# Reading an antibody interface on a glutaredoxin domain-containing protein

The target, a glutaredoxin domain-containing protein: MADIPIVYTLTVCPACDALRAAWKREGIEYEERRVDQSQDTLDEALDYADTVPIIIHPDGKVEVGFKGMTG

The starting antibody Fv: VH: QVQLVQSGGGVVQPRRSLRLSCAASGFTFSSYEMHWVRQAPGKGLEWVAVITYDGGSTYYADSVKGRFTVSRDNSKNTLYLQMNSLRAEDTSVYYCAREKRDSPSGYNLGAPFDTWGQGTLVTVSS VL: QPVLTQPPSASGSPGQRVTISCSGSSSLSSKTRINWYQQLPGTAPKLLIYSNNNRPSGVPDRFSGSKSGTSASLAISGLQSEDEAVYYCAAPQDVLDSSTVFGGGTKLTVL

Co-folded model of the target and the binder:
């Protein structure tokens, strides 16, 4: 199990930018996986949802979107 | 109501230029990726270009790279396609298209185009 | 580079069910989402189905989509004369440049 959240994102994505800014401000460490940088990463994300951001929490909970901004 | 209204087409000679416009209304234009798609007479659809919601990145089909420039003015809710060095094979109806956003504002990873302009005919003829 | 292959034509009688296939080349990921567009004569394309099987608001439920591996299908039940159109499948072509590939289109004739 991951010790920090994993987040699937697009490089150009307003909802993803909101997450990046908020979590940087709050000091939350996470592993970002950009789906526009490899097909394998995109295929991983597509197993969870049709949209980004996708947050995989350390406890296994999957959250699609950020503060109501999705996807 | 969501609408894309196009203008700027016409008949031009080879090696000349045209600029197409696509005026948006009924939605927050600055939140949407925008695309150009063309269709040669009697032929299928061909993707041409995309511009990100903020105008920060642009991408082009190989067939138009270096000749066409997509741009946007978010203060005027307008998308543009500057077409330089036009060739006979560029003759097409050109459509602007909005990339779908899932509610409330996320991307759909299939990149569907949920709103299309009416099309603008560009004829490149000597 | 992915290629989407459609039959050039299809036909059916009013009230019948018609399917239109869309076959992806081997370079297409089996997880890639397929969209479908309807183009009525003389008009712009209209989004009919997105992400394999979702209908946008305003599209009748007699239109449905499915996908298995790299092959997708559009089904039209209760065929009507106004369904006479060209149908295109589409998919993201390259994750690096946000490009889209379209199938060649299937002209549906209602007899």
């Amino acid at each position: 199990m991951a010790d920090i959240p994993i987040v699937y994102t697009l490089t150009v994505c307003p909802a993803c930018d909101a997450l990046r800014a908020a979590w940087k401000r709050e000091g939350i460490e996470y592993e970002e996986r950009r789906v526009d940088q490899s097909q394998d990463t995109l295929d991983e994300a597509l197993d969870y949802a049709d949209t980004v951001p996708i947050i995989i929490h350390p406890d296994g909970k999957v959250e699609v979107g950020f503060k109501g901004m999705t996807g | 109501q969501v609408q894309l209204v196009q203008s700027g087409g016409g008949v031009v000679q080879p090696r000349r230029s045209l600029r197409l416009s696509c005026a948006a209304s009924g939605f927050t234009f600055s939140s949407y990726e925008m695309h150009w798609v063309r269709q040669a007479p009697g032929k299928g659809l061909e993707w041409v270009a995309v511009i990100t919601y903020d105008g920060g990145s642009t991408y082009y089909a190989d067939s138009v790279k270096g000749r066409f420039t997509v741009s946007r003015d978010n203060s005027k809710n307008t998308l543009y396609l500057q077409m330089n060095s036009l060739r006979a094979e560029d003759t097409s109806v050109y459509y602007c298209a909005r990339e779908k956003r899932d509610s409330p504002s996320g991307y759909n990873l299939g990149a569907p185009f949920d709103t299309w302009g009416q099309g603008t005919l560009v004829t490149v003829s000597s | 580079q992915p290629v989407l292959t459609q039959p050039p034509s299809a036909s059916g009688s009013p009230g019948q069910r018609v399917t239109i296939s869309c076959s992806g080349s081997s370079s297409l990921s089996s997880k890639t989402r397929i969209n479908w567009y309807q183009q009525l004569p003389g008009t712009a394309p209209k989004l009919l189905i997105y992400s394999n099987n979702n209908r946008p608001s305003g599209v009748p439920d007699r239109f449905s989509g499915s996908k298995s591996g790299t092959s997708a299908s559009l089904a039209i039940s209760g065929l009507q004369s106004e369904d006479e159109a060209v149908y295109y499948c589409a998919a993201p072509q390259d994750v690096l440049d946000s490009s889209t590939v379209f199938g060649g289109g299937t002209k549906l004739t209602v007899l």

At the starting site, VH CDR-H3 lies against target loop residues L10 to C13, D50 to V52 and T70. VL meets a helical stretch from target D36 to D47, which mixes acidic side chains with the hydrophobic L42 and L46.

Every structure and binding verdict here is computed, not measured. Numbering is sequential along each chain. Each trial is compared with the parent sequence, the best design so far, and its edits are dropped unless said to be kept.

## CDR-H3 and its neighbours

Q: What does VH S57->H + D102->N + G106->R do?

A: Computed binding goes far down, and no reliable pose emerges. VH S57 and D102 had little target contact, but VH G106 made a backbone hydrogen bond with target T70. Arginine may fit poorly there, though the three edits cannot be separated.

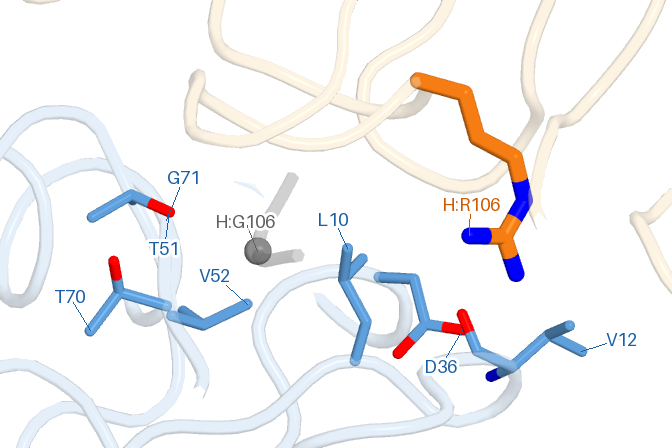
VH G106->R overlaid on the parent pose near target T51, V52 and T70, with the old side chain gray, the new orange and the target blue. Each close-up shows one of several predicted models, with close polar atoms joined by dashes; some don't hold up in repeat predictions, and the text doesn't count them.

Q: How does VH Y107->F + VL R33->Y + S51->T fare?

A: It is predicted to be very damaging, leaving the pose uncertain. Phenylalanine lacks the hydroxyl that VH Y107 offered to the target V12 backbone, and tyrosine cannot reproduce the salt bridge from VL R33 to target D50. Either loss could matter. VL S51 only grazed D50.

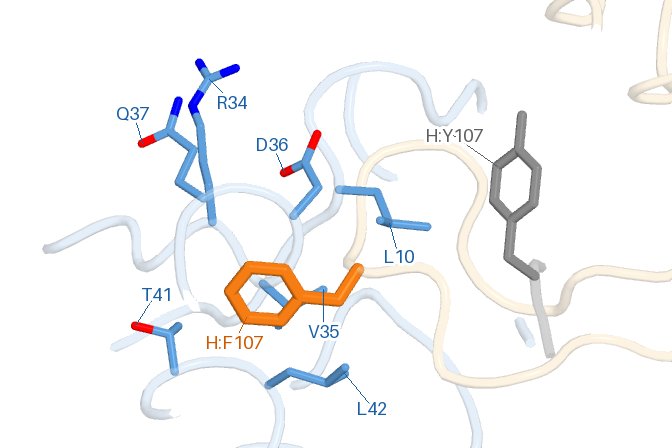
VH Y107->F overlaid on the parent pose, with target L10, V35 and D36.

Q: What follows from VH G106->H + Y107->Q + VL V95->F?

A: Computed binding drops steeply, with no dependable placement. Glutamine removes the VH ring that lay against target L10, V12, C13 and P14. Phenylalanine may also crowd the space where VL V95 met target Q39 and L42.

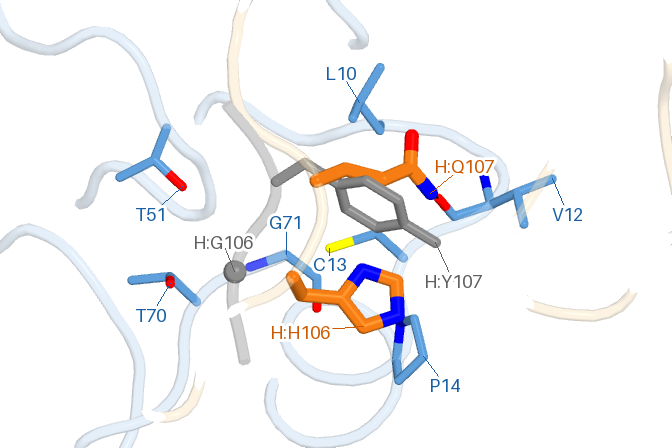
VH Y107->Q and G106->H beside target V12, P14 and T70.

Q: And VH G106->H + G110->L + VL P92->L?

A: The set is predicted to be highly advantageous and becomes the parent sequence. VH H106 trades glycine's bond with target T70 for contact with T51, V64 and G65, including a hydrogen bond to the V64 backbone. VH L110 covers target L46, which glycine did not, while VL L92 only brushes the target.

Nearby, VH S105 and Y107 gain backbone bonds with target F66 and V52, although Y107 gives up its T51 bond and V12 packing. Added hydrophobic burial and backbone pairing plausibly explain the gain, but no edit is isolated.

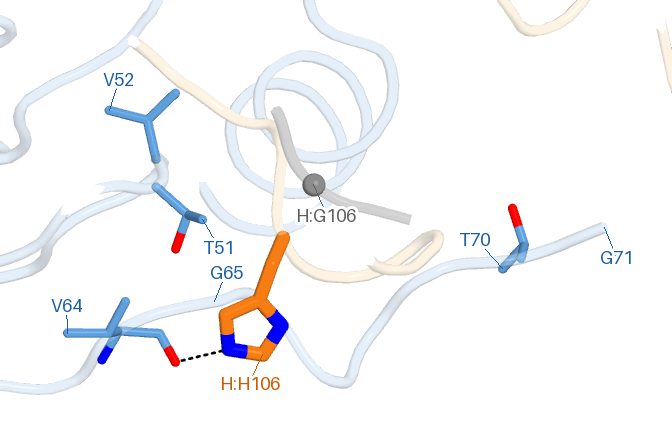
VH G106->H among target T51, V64, G65 and T70.

Q: What happens with VH P104->N + S105->I + L110->A?

A: Computed binding goes down sharply. VH I105 reaches target A15 and M69, but serine's backbone bond with F66 disappears. VH A110 falls short of target L46, N104 makes no lasting contact, and H106 releases target V64. The new packing apparently cannot repay these losses.

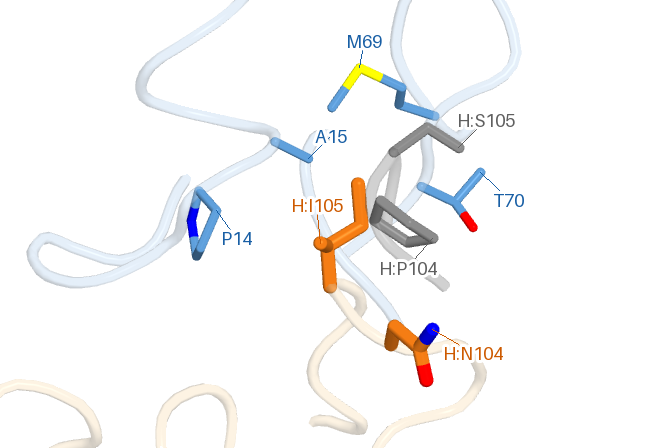
VH S105->I and P104->N near target A15 and M69, with the old binder overlaid on the new pose.

Q: Where does VH R101->Y + P104->S + H106->G lead?

A: The predicted damage is large. Back at glycine, VH 106 merely skims target T51 and V52, and the neighbouring S105 loses its bond with target F66. VH 101 and 104 had little contact to lose, but could influence the loop's shape.

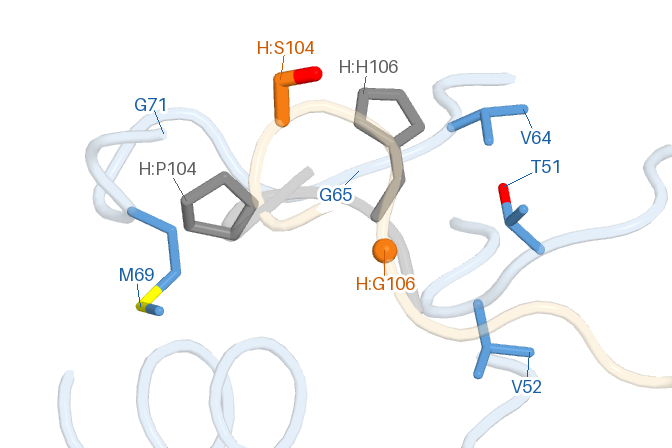
VH H106->G and P104->S with target T51, V64 and M69.

## CDR-H2, CDR-L1 and the contacts around target L46

Q: What is the effect of VH Y53->W + VL S29->N?

A: Computed binding falls a long way. VH W53 keeps tyrosine's contact with target P14 but loses V12. VL N29 still hydrogen-bonds to target D43 but leaves Q39. VH L109, VH L110 and VL K31 all come off target L46, suggesting a shift that exposes this hydrophobic residue.

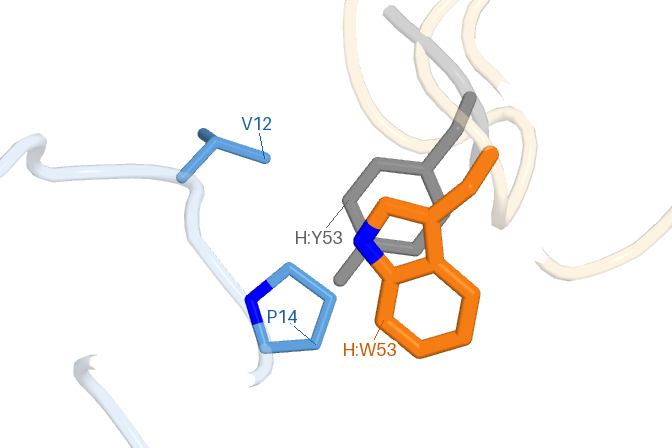
VH Y53->W next to target V12 and P14.

Q: How about VH N108->Y + VL T32->Y?

A: The pair is predicted to be damaging. VH Y108 rests on target D50 and T51, which asparagine only grazed. VL Y32 adds a hydrogen bond to target Q39 and contact with L42, where threonine had none. These added contacts do not explain the decline.

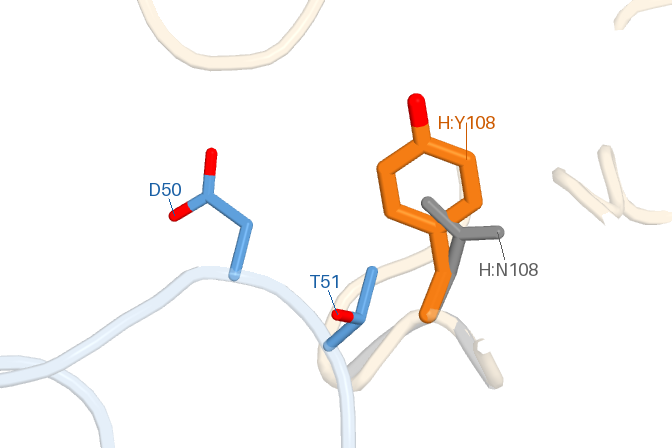
VH N108->Y beside target D50 and T51.

Q: What comes of VH S105->Q + L110->P + VL S29->T?

A: Computed binding goes far down, and the model cannot settle on a pose. Proline removes the VH leucine covering target L46 and constrains the backbone, a plausible cause. The bonds from VH S105 to target F66 and VL S29 to target D43 may also suffer.

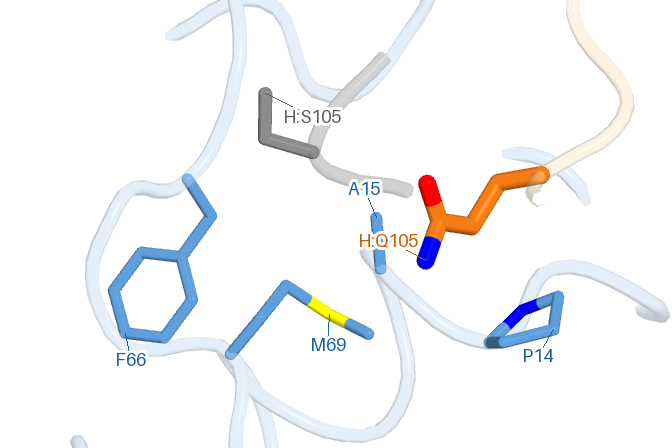
VH S105->Q overlaid on the parent pose near target F66 and M69.

Q: What about VH N108->I + L110->I + VL S29->G?

A: These edits are predicted to be tolerated, with about equal binding, and the parent sequence stays. VH I110 covers target L46 as leucine did, and VH I108 picks up target T51. VL G29 gives up serine's bond to target D43, so that bond appears dispensable in this combination.

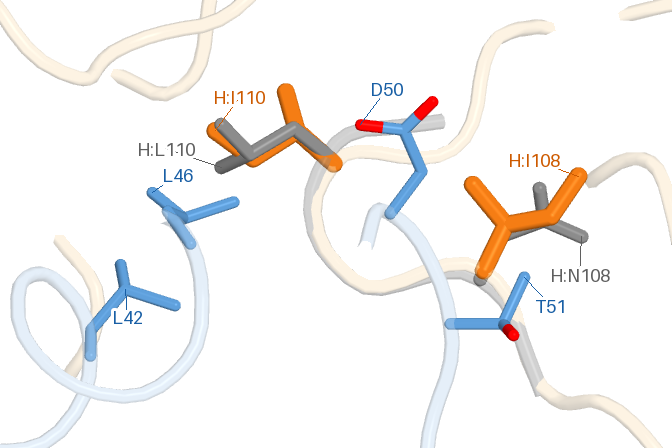
VH N108->I and L110->I with target L46, D50 and T51.

Q: How does VH N108->Y + L109->I compare?

A: Computed binding goes up, and both edits are kept. VH Y108 again lies on target D50 and T51. VH I109 loses leucine's reach to target L10, V35 and L42, but retains L46, T51, V52 and the backbone bond with D50. Isoleucine's branching may favor this backbone pairing. Y108 also appeared in a losing pair, so context seems to matter.

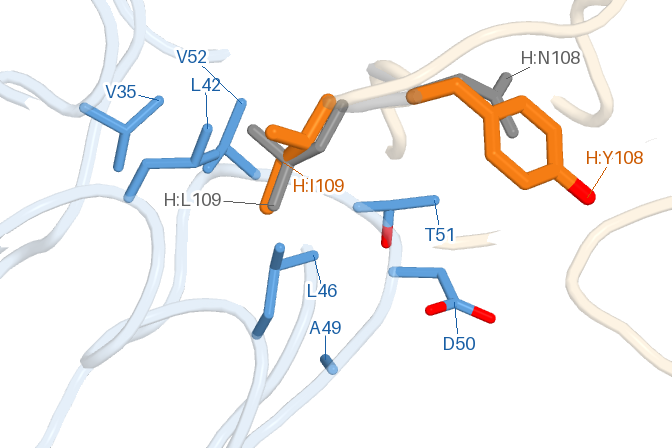
VH L109->I and N108->Y among target L46, D50, T51 and V52.

Q: What does VH P112->R + VL T32->Y + S98->G bring?

A: It is predicted to be advantageous, and all three edits join the parent sequence. VL Y32 hydrogen-bonds to target Q39 and covers L42 and L46, suiting a helix face that is partly polar and partly hydrophobic. VH 112 and VL 98 make no lasting contact before or after, but may act indirectly.

Elsewhere, VH R101 reaches target L10 and VH Y107 regains V12, while VH S105 loses its F66 bond. VL Y32 accompanied a decline earlier, so it cannot take sole credit.

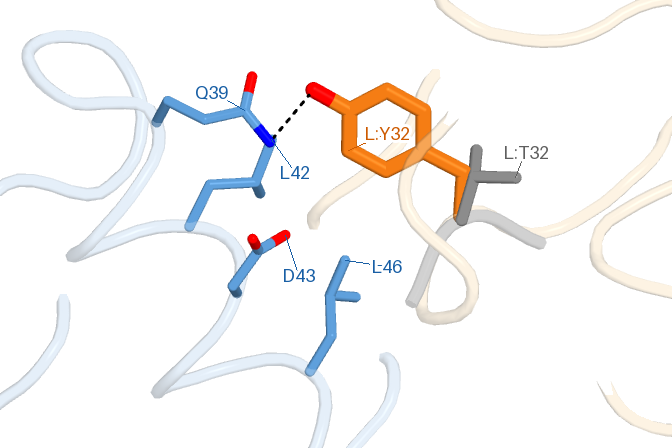
VL T32->Y against target Q39, L42 and L46.

## Around target D50

Q: What results from VH S105->D + VL S51->D + L92->I?

A: Computed binding plunges, with no trustworthy pose. All three original residues touched the target only lightly. An aspartate at VL 51 would sit near target D50, so charge repulsion is one possible cause.

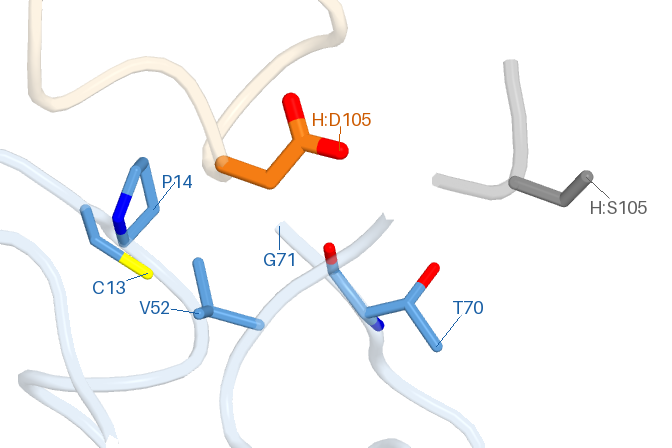
VH S105->D overlaid on the parent pose near target P14 and T70.

Q: What happens with VH L110->A + VL S51->R?

A: The pair is predicted to be severely damaging, and the placement is unresolved. Alanine is probably too short to cover target L42 and L46 as VH L110 did. Arginine at VL 51 might complement target D50, but could also crowd VL R33, which already pairs with it.

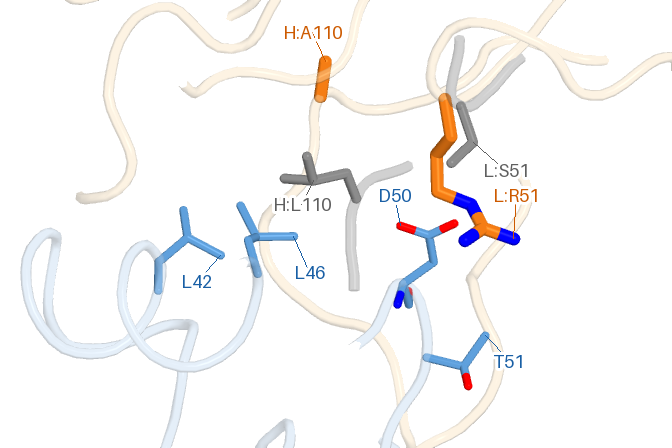
VH L110->A and VL S51->R overlaid on the parent pose with target L46 and D50.

Q: And VH S105->G + I109->V + VL R33->Y?

A: Computed binding goes down heavily, without a credible pose. Valine trims the VH side chain nestled among target A45, L46 and V52, and glycine may loosen the loop. Tyrosine again removes the charge with which VL R33 engaged target D50.

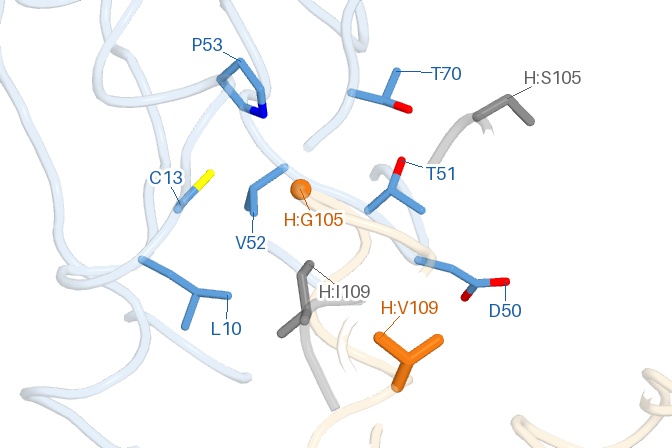
VH I109->V and S105->G overlaid on the parent pose near target D50, V52 and T70.

Q: How does VH R101->Y + P104->S + I109->L fare?

A: A large loss in binding is predicted, and the pose is doubtful. VH R101 had rested on target L10, while VH P104 had no stable contact. Leucine served at VH 109 in earlier parent sequences, so suspicion leans toward the other two edits, which also shared a previous setback.

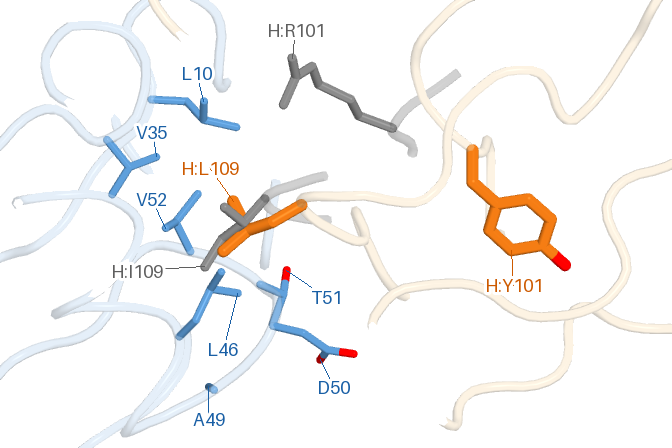
VH I109->L and R101->Y with target L10, L46 and V52.

## The target's V12 loop and acidic helix

Q: What follows from VH Y107->M + VL S29->K + K31->M?

A: Computed binding goes far down, and no convincing complex forms. Methionine at VH 107 lacks both the ring and the hydroxyl used around target V12. At VL 31 it removes the salt bridge to target D47, which a lysine replacing VL S29, beside target D43, apparently cannot offset.

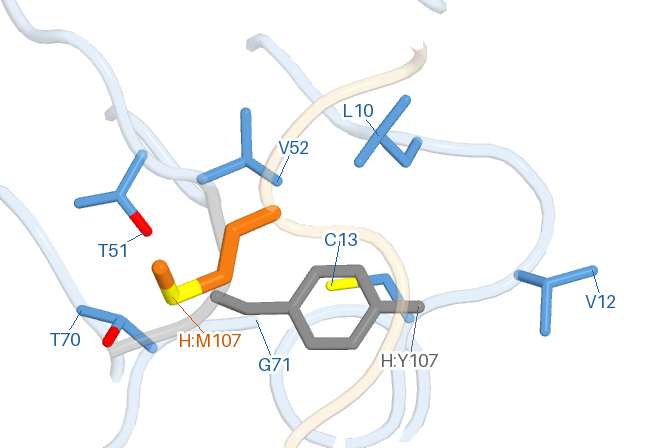
VH Y107->M near target L10, V12 and C13.

Q: What does VL K31->Y + V95->N + L96->T do?

A: It is predicted to be strongly damaging, with the pose left in doubt. VL 31 again loses the charge that paired with target D47. Polar residues also replace VL V95, which lay on target D36, Q39 and L42, and VL L96, which met Q37, probably weakening that packing.

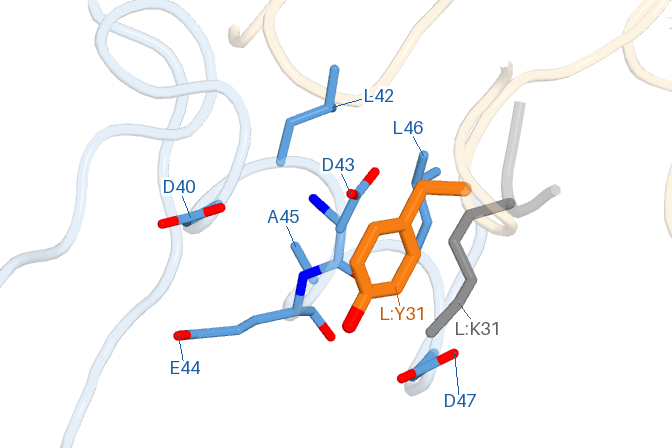
VL K31->Y overlaid on the parent pose beside target D43, L46 and D47.

## What this target wants

The best design carries VH G106->H + N108->Y + L109->I + G110->L + P112->R and VL T32->Y + P92->L + S98->G. Its predicted binding is far above the start, with a confidently modelled interface.

Its sequence: VH: QVQLVQSGGGVVQPRRSLRLSCAASGFTFSSYEMHWVRQAPGKGLEWVAVITYDGGSTYYADSVKGRFTVSRDNSKNTLYLQMNSLRAEDTSVYYCAREKRDSPSHYYILARFDTWGQGTLVTVSS VL: QPVLTQPPSASGSPGQRVTISCSGSSSLSSKYRINWYQQLPGTAPKLLIYSNNNRPSGVPDRFSGSKSGTSASLAISGLQSEDEAVYYCAALQDVLDGSTVFGGGTKLTVL

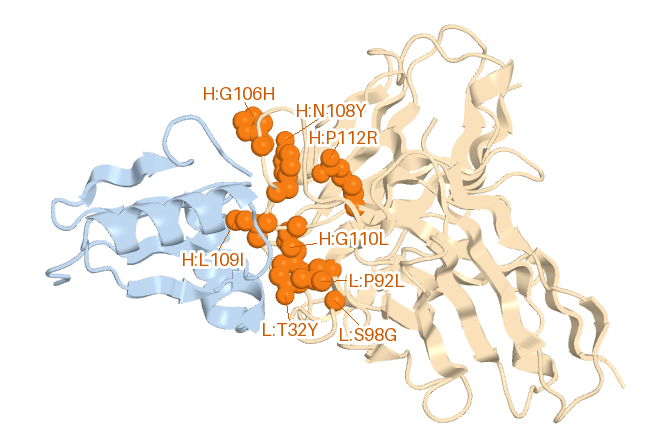
The final complex, with the target pale blue, the binder pale orange and changed side chains as orange spheres.

The predictions favor a CDR-H3 that combines backbone bonds to target D50 and V52 with close packing. That means tyrosine at VH 107 against target L10 and V12 to P14, and leucine-sized hydrophobic residues at VH 109 and 110 over target L46. Histidine at VH 106 and, in the right context, tyrosine at VH 108 suit target T51.

On VL, they favor positive charges at 31 and 33 facing target D47 and D50, with valine at 95 against Q39 and L42. Tyrosine at VL 32 fits there in some combinations.

They disfavor replacing VH Y107 or S105, putting alanine or proline at VH 110, removing either VL charge, and adding acid near target D50. Every trial combined edits, so these preferences are inferences, and extra contacts alone do not guarantee better computed binding.